Mutation problems on a nanobody against the CutA protein

The target is CutA, the divalent-cation tolerance protein, from the Bacteroidota/Chlorobiota group. Structures and effects alike are computed from models of the interface, not measured by experiment.

Target sequence, numbered sequentially: MEKNQDLQIVFVTTNHYENASMMARNIISEQLAACCSVVPNVTSFYNWEEKLIENNEYMMIIKTTAEKLNDLENRIQQLHEYEIPEIIAIPASSVSLSYLNWMNRVLPSNDNNL

Starting nanobody, the first current lead, also numbered sequentially: QVQLVESGGGLVQVGGSLRLSCVVSGSLPPHRYVGWYRQAPGKRREMVADITYRGSAEYAGSVKGRFTISRDNAKKTSYLQMNNVKPEDTGVYYCRLGRTLPYWGQGTQVTVSS

Modelled complex:
Amino acid sequence: MEKNQDLQIVFVTTNHYENASMMARNIISEQLAACCSVVPNVTSFYNWEEKLIENNEYMMIIKTTAEKLNDLENRIQQLHEYEIPEIIAIPASSVSLSYLNWMNRVLPSNDNNL
Amino acid sequence: QVQLVESGGGLVQVGGSLRLSCVVSGSLPPHRYVGWYRQAPGKRREMVADITYRGSAEYAGSVKGRFTISRDNAKKTSYLQMNNVKPEDTGVYYCRLGRTLPYWGQGTQVTVSS
């Protein structure tokens, strides 16, 4: 396991598989993320306007780099149907070398970031 | 299960007024866009009006100044106020929730007679 300070795991929830799939296709093809997994059957509980909401959703687990985070968020905001989408990033402390090498190959840095 | 139910359609005289309502049922976070579309016989479905969660509205040129879209976010309801209706306003009116992968209602018939 390699110590890593650049790999980011980003969580995004949405209401439909097709929304998650559409966002995943765009962010991968636009090189904003290396990988996106979609987890079905997520039950979300939260308060909205003083009312407890229970909602069935899909969770996107996005693997990207810190350099891509702002552009990734902006793109998700453009594509997402919710007024206030959940978009939360956490750093990965370590990653396997082979996976890290693959990620760096598919997400080139510096030439695509201003 | 998300459902959109339109109501308020019917027969209206040229120059008259009609108010359409659309109620969204189901457990969903607030969506950024809600709108109304219409389809005349033998024509494609076309946008009539769209409104954001925060109240910013857009209209097709053919209805601007005559129709008003509004939404009540607490009741999950949108409204289309149709004033000074014309024969070309005849068609099936559909409620739409979302933009990229929208939910649609079943439609409500509006018939403008002279």
């Amino acid at each position: 396991m390699e110590k890593n300070q650049d790999l980011q795991i980003v969580f995004v929830t949405t209401n439909h598989y097709e929304n998650a799939s559409m966002m995943a296709r765009n962010i991968i093809s636009e090189q904003l993320a290396a990988c996106c997994s979609v987890v079905p059957n997520v039950t979300s509980f939260y308060n909205w306007e003083e009312k407890l909401i229970e909602n069935n959703e899909y969770m996107m687990i996005i693997k990207t780099t810190a350099e891509k985070l702002n552009d990734l968020e902006n793109r998700i905001q453009q594509l997402h149907e919710y007024e206030i989408p959940e978009i939360i990033a956490i750093p990965a402390s370590s990653v396997s070398l082979s996976y890290l090498n693959w990620m760096n190959r598919v997400l080139p840095s510096n030439d695509n970031n201003l | 299960q998300v459902q959109l139910v339109e109501s308020g359609g019917g027969l209206v005289q040229v120059g008259g007024s009609l108010r359409l309502s659309c109620v969204v049922s189901g457990s969903l976070p607030p969506h950024r866009y809600v709108g109304w579309y219409r389809q005349a016989p033998g024509k494609r479905r076309e946008m009539v009006a769209d409104i954001t969660y925060r109240g910013s509205a857009e209209y097709a040129g053919s209805v601007k100044g005559r129709f008003t879209i509004s939404r009540d976010n607490a009741k999950k309801t949108s409204y289309l106020q149709m004033n000074n209706v014309k024969p070309e306003d005849t068609g099936v009116y559909y409620c739409r929730l979302g933009r990229t992968l929208p939910y649609w209602g079943q439609g409500t018939q509006v018939t403008v007679s002279s």

1. Q: L101 sits in CDR3 of the binder. With the L101T mutant, does the binder become less sticky toward the target?

A: No, it is predicted to become stickier, and T101 is carried forward. L101 packs on the target's E18, and its backbone H-bonds to E81. T101 keeps both contacts, also packs on H16 and N19, and gains a side-chain H-bond to N19. Nearby, the binder's H31 gains an H-bond to N15 and T100 packs on N19. A likely reason is polarity: threonine can H-bond to this polar patch, and leucine cannot.

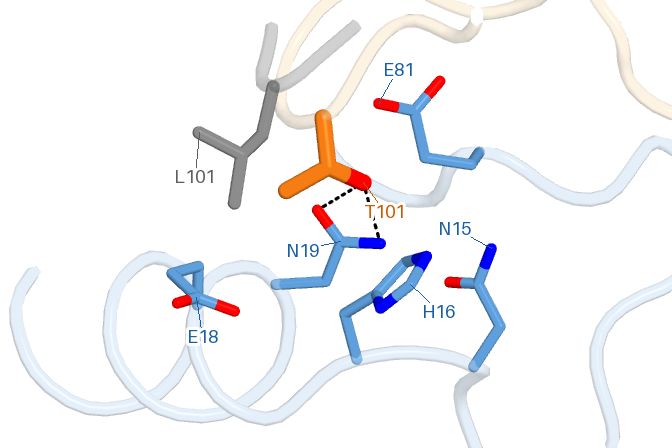
L101T with target residues N15, H16, E18, N19 and E81; the old side chain is gray, the new one orange and the target's residues blue. Each close-up shows one of several predicted models, with close polar atoms joined by dashes; some don't hold up in repeat predictions, and the text doesn't count them.

2. Q: R32 is in CDR1. Is R32L deleterious to binding of the target?

A: Yes, strongly deleterious by prediction, so R32 stays. In the current lead, the R32 side chain H-bonds to the backbone of the target's Q77 and Y82 and forms a salt bridge with E83, while its own backbone H-bonds with E81. The model finds no reliable placement for L32, so its contacts cannot be read. Leucine has neither the charge nor the polarity to replace the arginine side chain's contacts, which probably matters here.

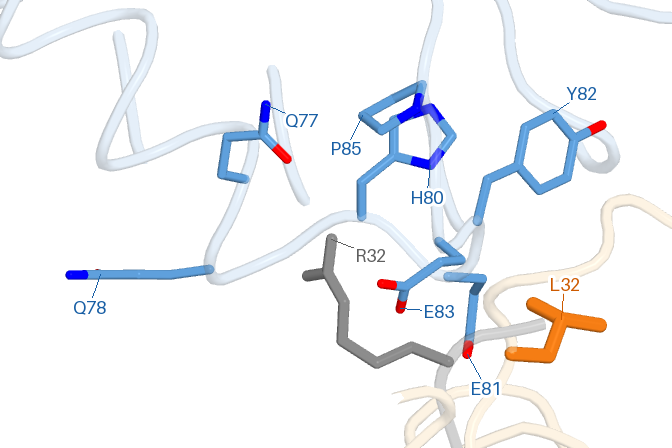
R32L laid onto the earlier design's placement, with target residues Q77, Q78, H80, E81, Y82, E83 and P85.

3. Q: P30 is also in CDR1. Comment on whether P30T favours or disfavours binding to the target.

A: It is predicted to disfavour binding by a wide margin, and P30 is kept. P30 packs on the target's W48 and shares backbone H-bonds with E83. T30 has no trustworthy modelled position, so there are no new contacts to compare. Threonine is more polar than proline and may suit the aromatic W48 less well, though that alone hardly accounts for so large a loss.

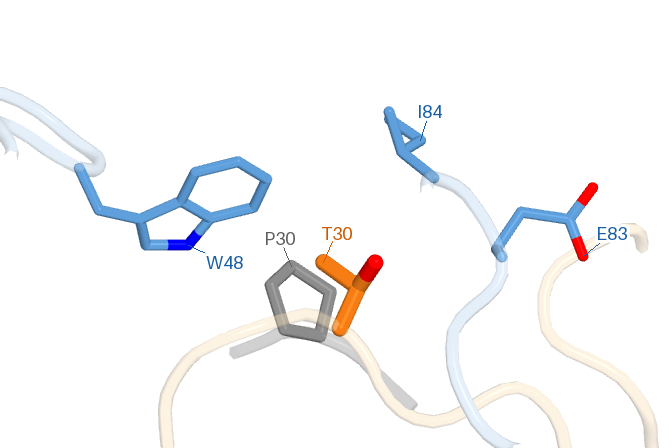
P30T with target residues W48, E83 and I84.

4. Q: G98 and T100 both lie in CDR3. Can I order G98E/T100A without worrying about losing binding?

A: No, binding likely drops, and the predicted drop is large. Neither mutation is kept. G98 has only a slight contact with the target's E81. T100 packs on N19 and M22, and its backbone H-bonds to E81. Neither replacement is placed with confidence. A large side chain where glycine has none is one suspect, but the two mutations arrive together, so the loss cannot be assigned to either.

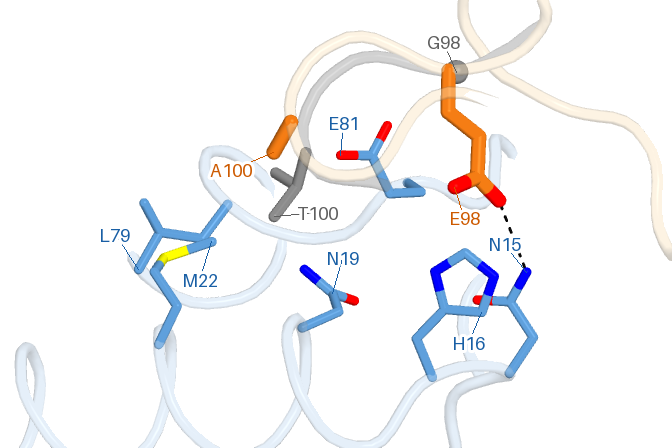
G98E/T100A with target residues N15, H16, N19, M22, L79 and E81.

5. Q: Now G98 is changed alone, to a positively charged residue. Does G98K favour binding or disfavour it?

A: Disfavours it, strongly, according to the prediction; G98 remains. Lysine's charge is opposite to that of the target's nearby E81, yet this brings no predicted benefit. The model cannot settle where K98 goes. Size is the simpler inference: glycine's light contact with E81 may leave little room for a long side chain.

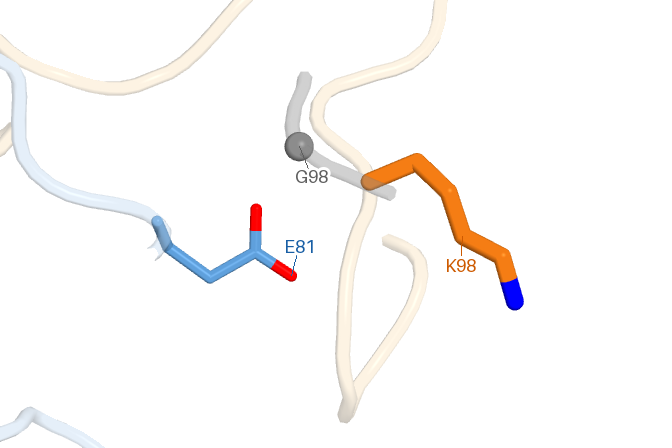
G98K laid onto the earlier design's placement, with target residue E81.

6. Q: With the G98R mutant, does the binder become less sticky toward the target?

A: Yes, much less sticky by prediction, so the current lead is unchanged. G98 again starts from its slight contact with the target's E81, and R98 has no dependable modelled position. Arginine is both positive and bulky, so the result fits the same inference as G98K: bulk at this position seems to cost more than a favourable charge can return.

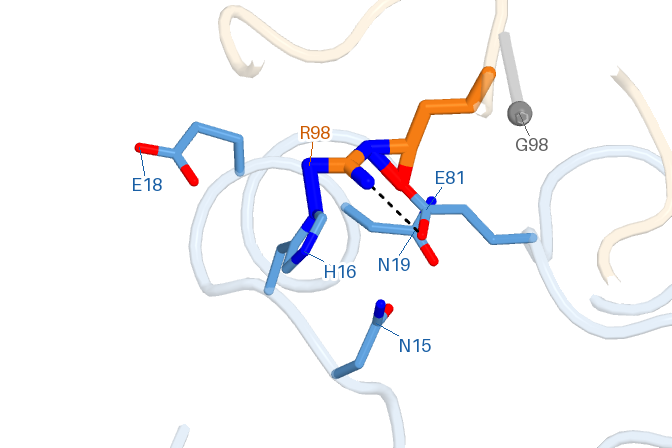
G98R with target residues N15, H16, E18, N19 and E81.

7. Q: R99 is the next residue along CDR3. Is R99K deleterious to binding of the target?

A: No, it is predicted to be neutral, and R99 is retained. Before and after, the only listed contact is an H-bond from the binder's backbone at position 99 to the target's E81. The side chain has no listed contact in either case. Exchanging one long, positive side chain for another therefore leaves the modelled interface here as it was.

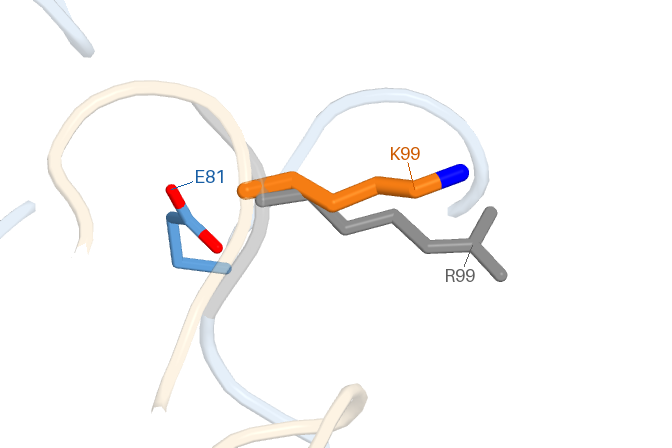
R99K with target residue E81.

8. Q: Back in CDR1, comment on whether R32T favours or disfavours binding to the target.

A: It is expected to disfavour binding heavily, and R32 stays in the current lead. At stake are the side-chain H-bonds to the backbone of the target's Q77 and Y82, and the salt bridge with E83. T32 has no reliable placement. Threonine is polar, unlike leucine, but it is short and uncharged. Polarity alone does not appear to be enough at this position.

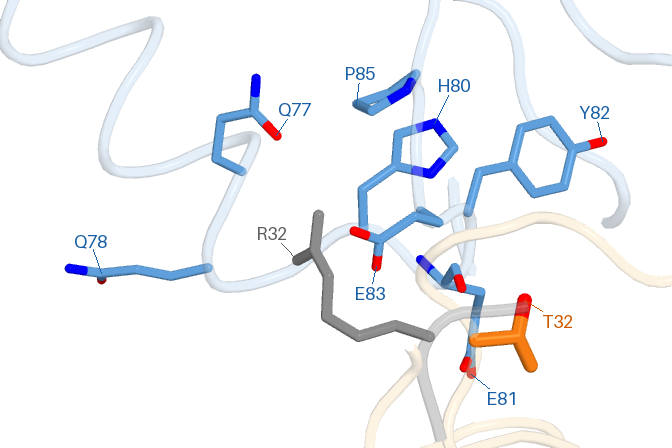
R32T laid onto the earlier design's placement, with target residues Q77, Q78, H80, E81, Y82, E83 and P85.

9. Q: S27 and L28 open CDR1. Can I order S27P/L28I without worrying about losing binding?

A: Yes, binding should hold steady by prediction, though with no gain the mutant is not adopted. The S27 side chain H-bonds to the backbone of the target's E54. P27 loses that and only grazes I53, E54 and N55. L28 lightly touches Y46 and N55, while I28 touches N55 alone. These contacts probably contribute little, although one mutation could be masking the other.

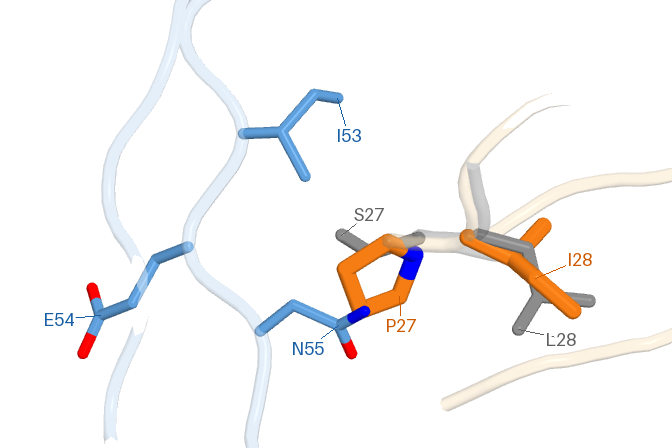
S27P/L28I with target residues I53, E54 and N55.

10. Q: This mutant pairs a CDR1 mutation with a CDR3 mutation. Does R32K/T100N favour binding or disfavour it?

A: Favours it, by prediction, and both mutations are carried forward. K32 keeps a positive charge and the backbone H-bonds with the target's E81. Its side chain H-bonds to the backbone of Q77 and H80 and packs on E81, Y82 and E83, though the salt bridge with E83 is no longer listed. N100 keeps T100's packing on M22 and backbone H-bond to E81, loses the packing on N19, and adds a side-chain H-bond to the backbone of L79. Asparagine's polar side chain may help, but the pair's gain cannot be divided between them.

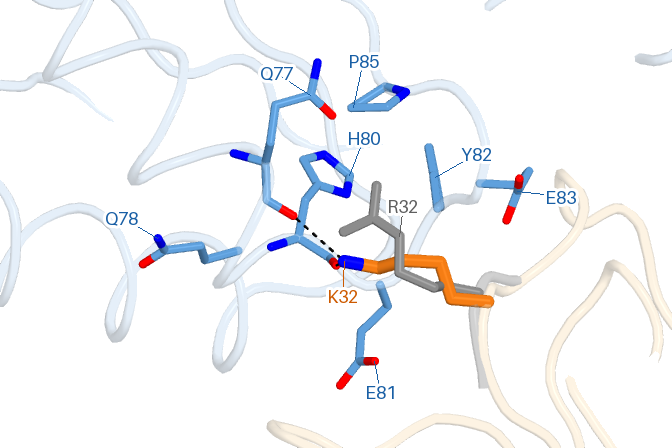
R32K, from the R32K/T100N mutant, with target residues Q77, Q78, H80, E81, Y82, E83 and P85.

11. Q: H31 is in CDR1, beside K32. With the H31Y mutant, does the binder become less sticky toward the target?

A: No, stickier, according to the prediction, and Y31 joins the current lead. H31 packs on the target's E81 and Y82. Y31 keeps both contacts, packs on N15 as well, and H-bonds to it. Tyrosine's larger aromatic ring and its hydroxyl plausibly let it cover more surface while still making a polar contact.

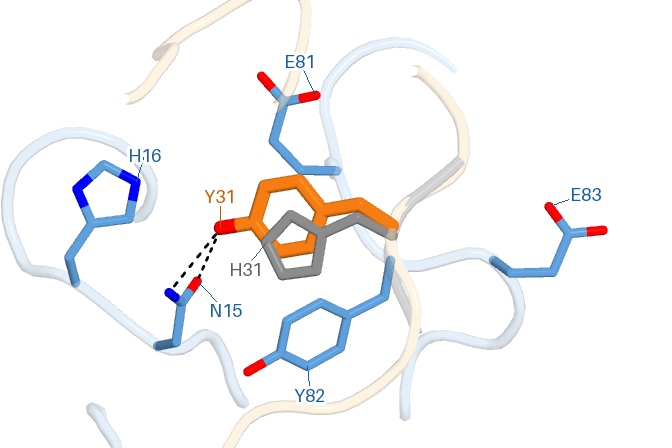
H31Y with target residues N15, H16, E81, Y82 and E83.

12. Q: Is L28Y, in CDR1, deleterious to binding of the target?

A: No, it is predicted to be neutral, and L28 is kept. L28 lightly touches the target's N15, Y46 and N55. Y28 touches only N15 and N55, just as lightly. Elsewhere, the binder's Y103 loses its H-bond to N15. The larger aromatic side chain finds no firm contact here, which may be why it brings no gain.

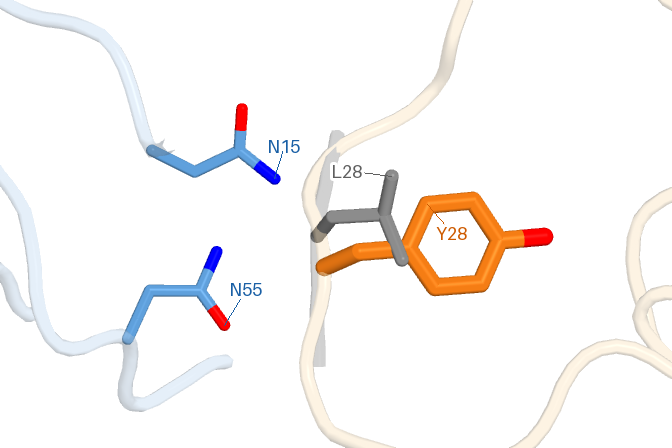
L28Y with target residues N15 and N55.

13. Q: Comment on whether S27T, in CDR1, favours or disfavours binding to the target.

A: It is predicted to do neither, so S27 stays. The S27 side chain H-bonds to the backbone of the target's E54. T27 gives that up and packs on N55 instead. Serine and threonine are both small and polar, and the exchange of one modest contact for another seems to balance out.

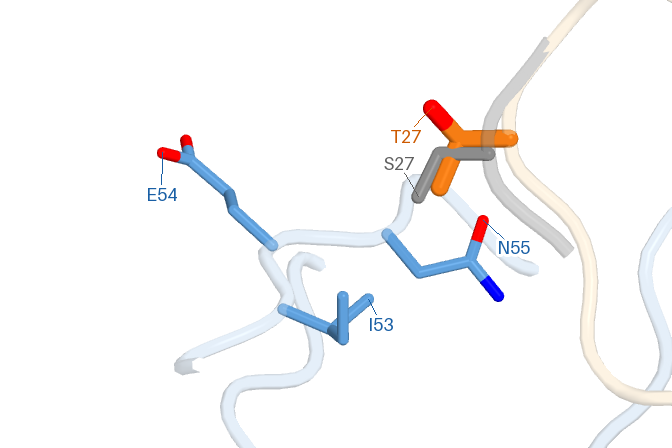
S27T with target residues I53, E54 and N55.

14. Q: P29 is in CDR1 and G98 in CDR3. Can I order P29T/G98R without worrying about losing binding?

A: No, binding likely drops, and by a lot in the prediction. The current lead stands. P29 packs on the target's Y82, and G98 slightly touches E81. Neither T29 nor R98 has a dependable modelled position. G98R alone was already predicted to be very harmful in an earlier lead, so its bulk could explain this result. What P29T does by itself remains unknown.

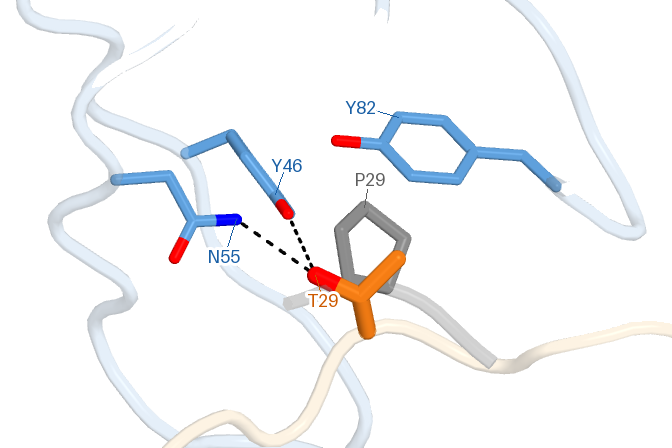
P29T, from the P29T/G98R mutant, with target residues Y46, N55 and Y82.

15. Q: T101, in CDR3, is now changed to its smaller relative. Does T101S favour binding or disfavour it?

A: Disfavours it, strongly, by prediction; T101 is kept. The T101 side chain H-bonds to the target's H16 and N19 and packs on E18, N19 and M22, while its backbone H-bonds to H16 and E81. S101 keeps only the backbone H-bond to E81 and packs on H16. The binder's P102 gains packing on H16, but N100 loses its packing on M22 and its H-bonds to the backbone of Q78 and L79. Serine still has a hydroxyl, so the missing methyl group is the likelier root of the change.

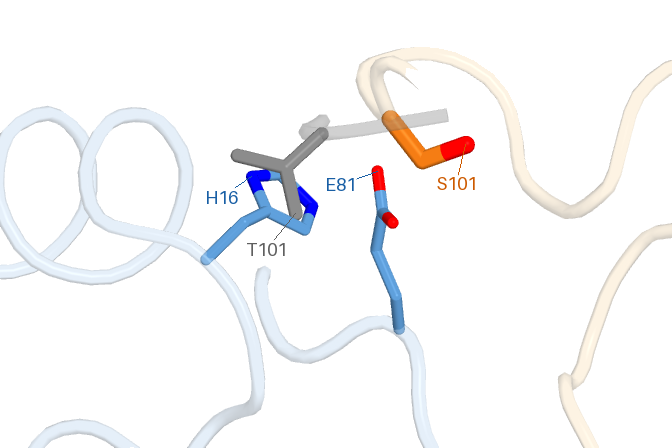
T101S, with the old binder laid onto the new placement and target residues H16 and E81.

16. Q: With the L28I mutant, does the binder become less sticky toward the target?

A: No, equally sticky by prediction, and L28 remains. L28 lightly touches the target's N15, Y46 and N55, whereas I28 packs on N15 alone. The two side chains are similar in size and both nonpolar, so a neutral result is unsurprising.

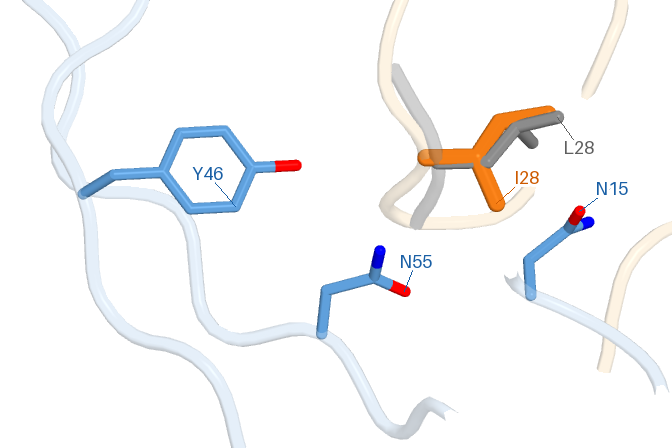
L28I with target residues N15, Y46 and N55.

The overall best is the mutant H31Y/R32K/T100N/L101T relative to the start. It is predicted to bind far better than the starting nanobody, though its modelled interface is only moderately confident.

Final sequence: QVQLVESGGGLVQVGGSLRLSCVVSGSLPPYKYVGWYRQAPGKRREMVADITYRGSAEYAGSVKGRFTISRDNAKKTSYLQMNNVKPEDTGVYYCRLGRNTPYWGQGTQVTVSS

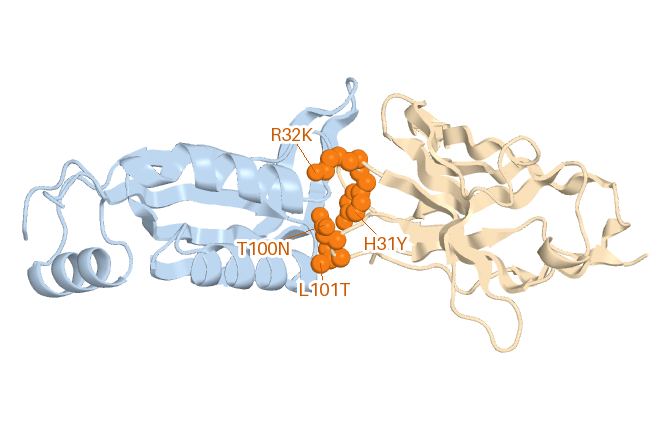
The whole final complex, with the target pale blue, the binder pale orange and the side chains that differ from the start shown as orange spheres.

What does this target want from a binder? The predictions favor a CDR1 and CDR3 that together cover the target's Q77 to E83 stretch and the nearby helix residues E18, N19 and M22. Position 32 needs a long, positive side chain: leucine and threonine both fare badly, while lysine works alongside T100N. Position 31 favors tyrosine, which reaches N15 as well as E81 and Y82. Position 30 is best left as proline, against W48. In CDR3, position 101 wants threonine, with both its hydroxyl and its methyl group; leucine is weaker and serine much worse. Asparagine at 100 looks useful, but was tested only with R32K. Position 98 should stay glycine: lysine and arginine are each predicted to be very harmful, and glutamate failed in company with T100A. Positions 27 and 28 tolerate the changes tried and offer little to gain, and R99 can become lysine because its backbone makes the listed contact. P29 has not been tested alone, so it is safer left in place.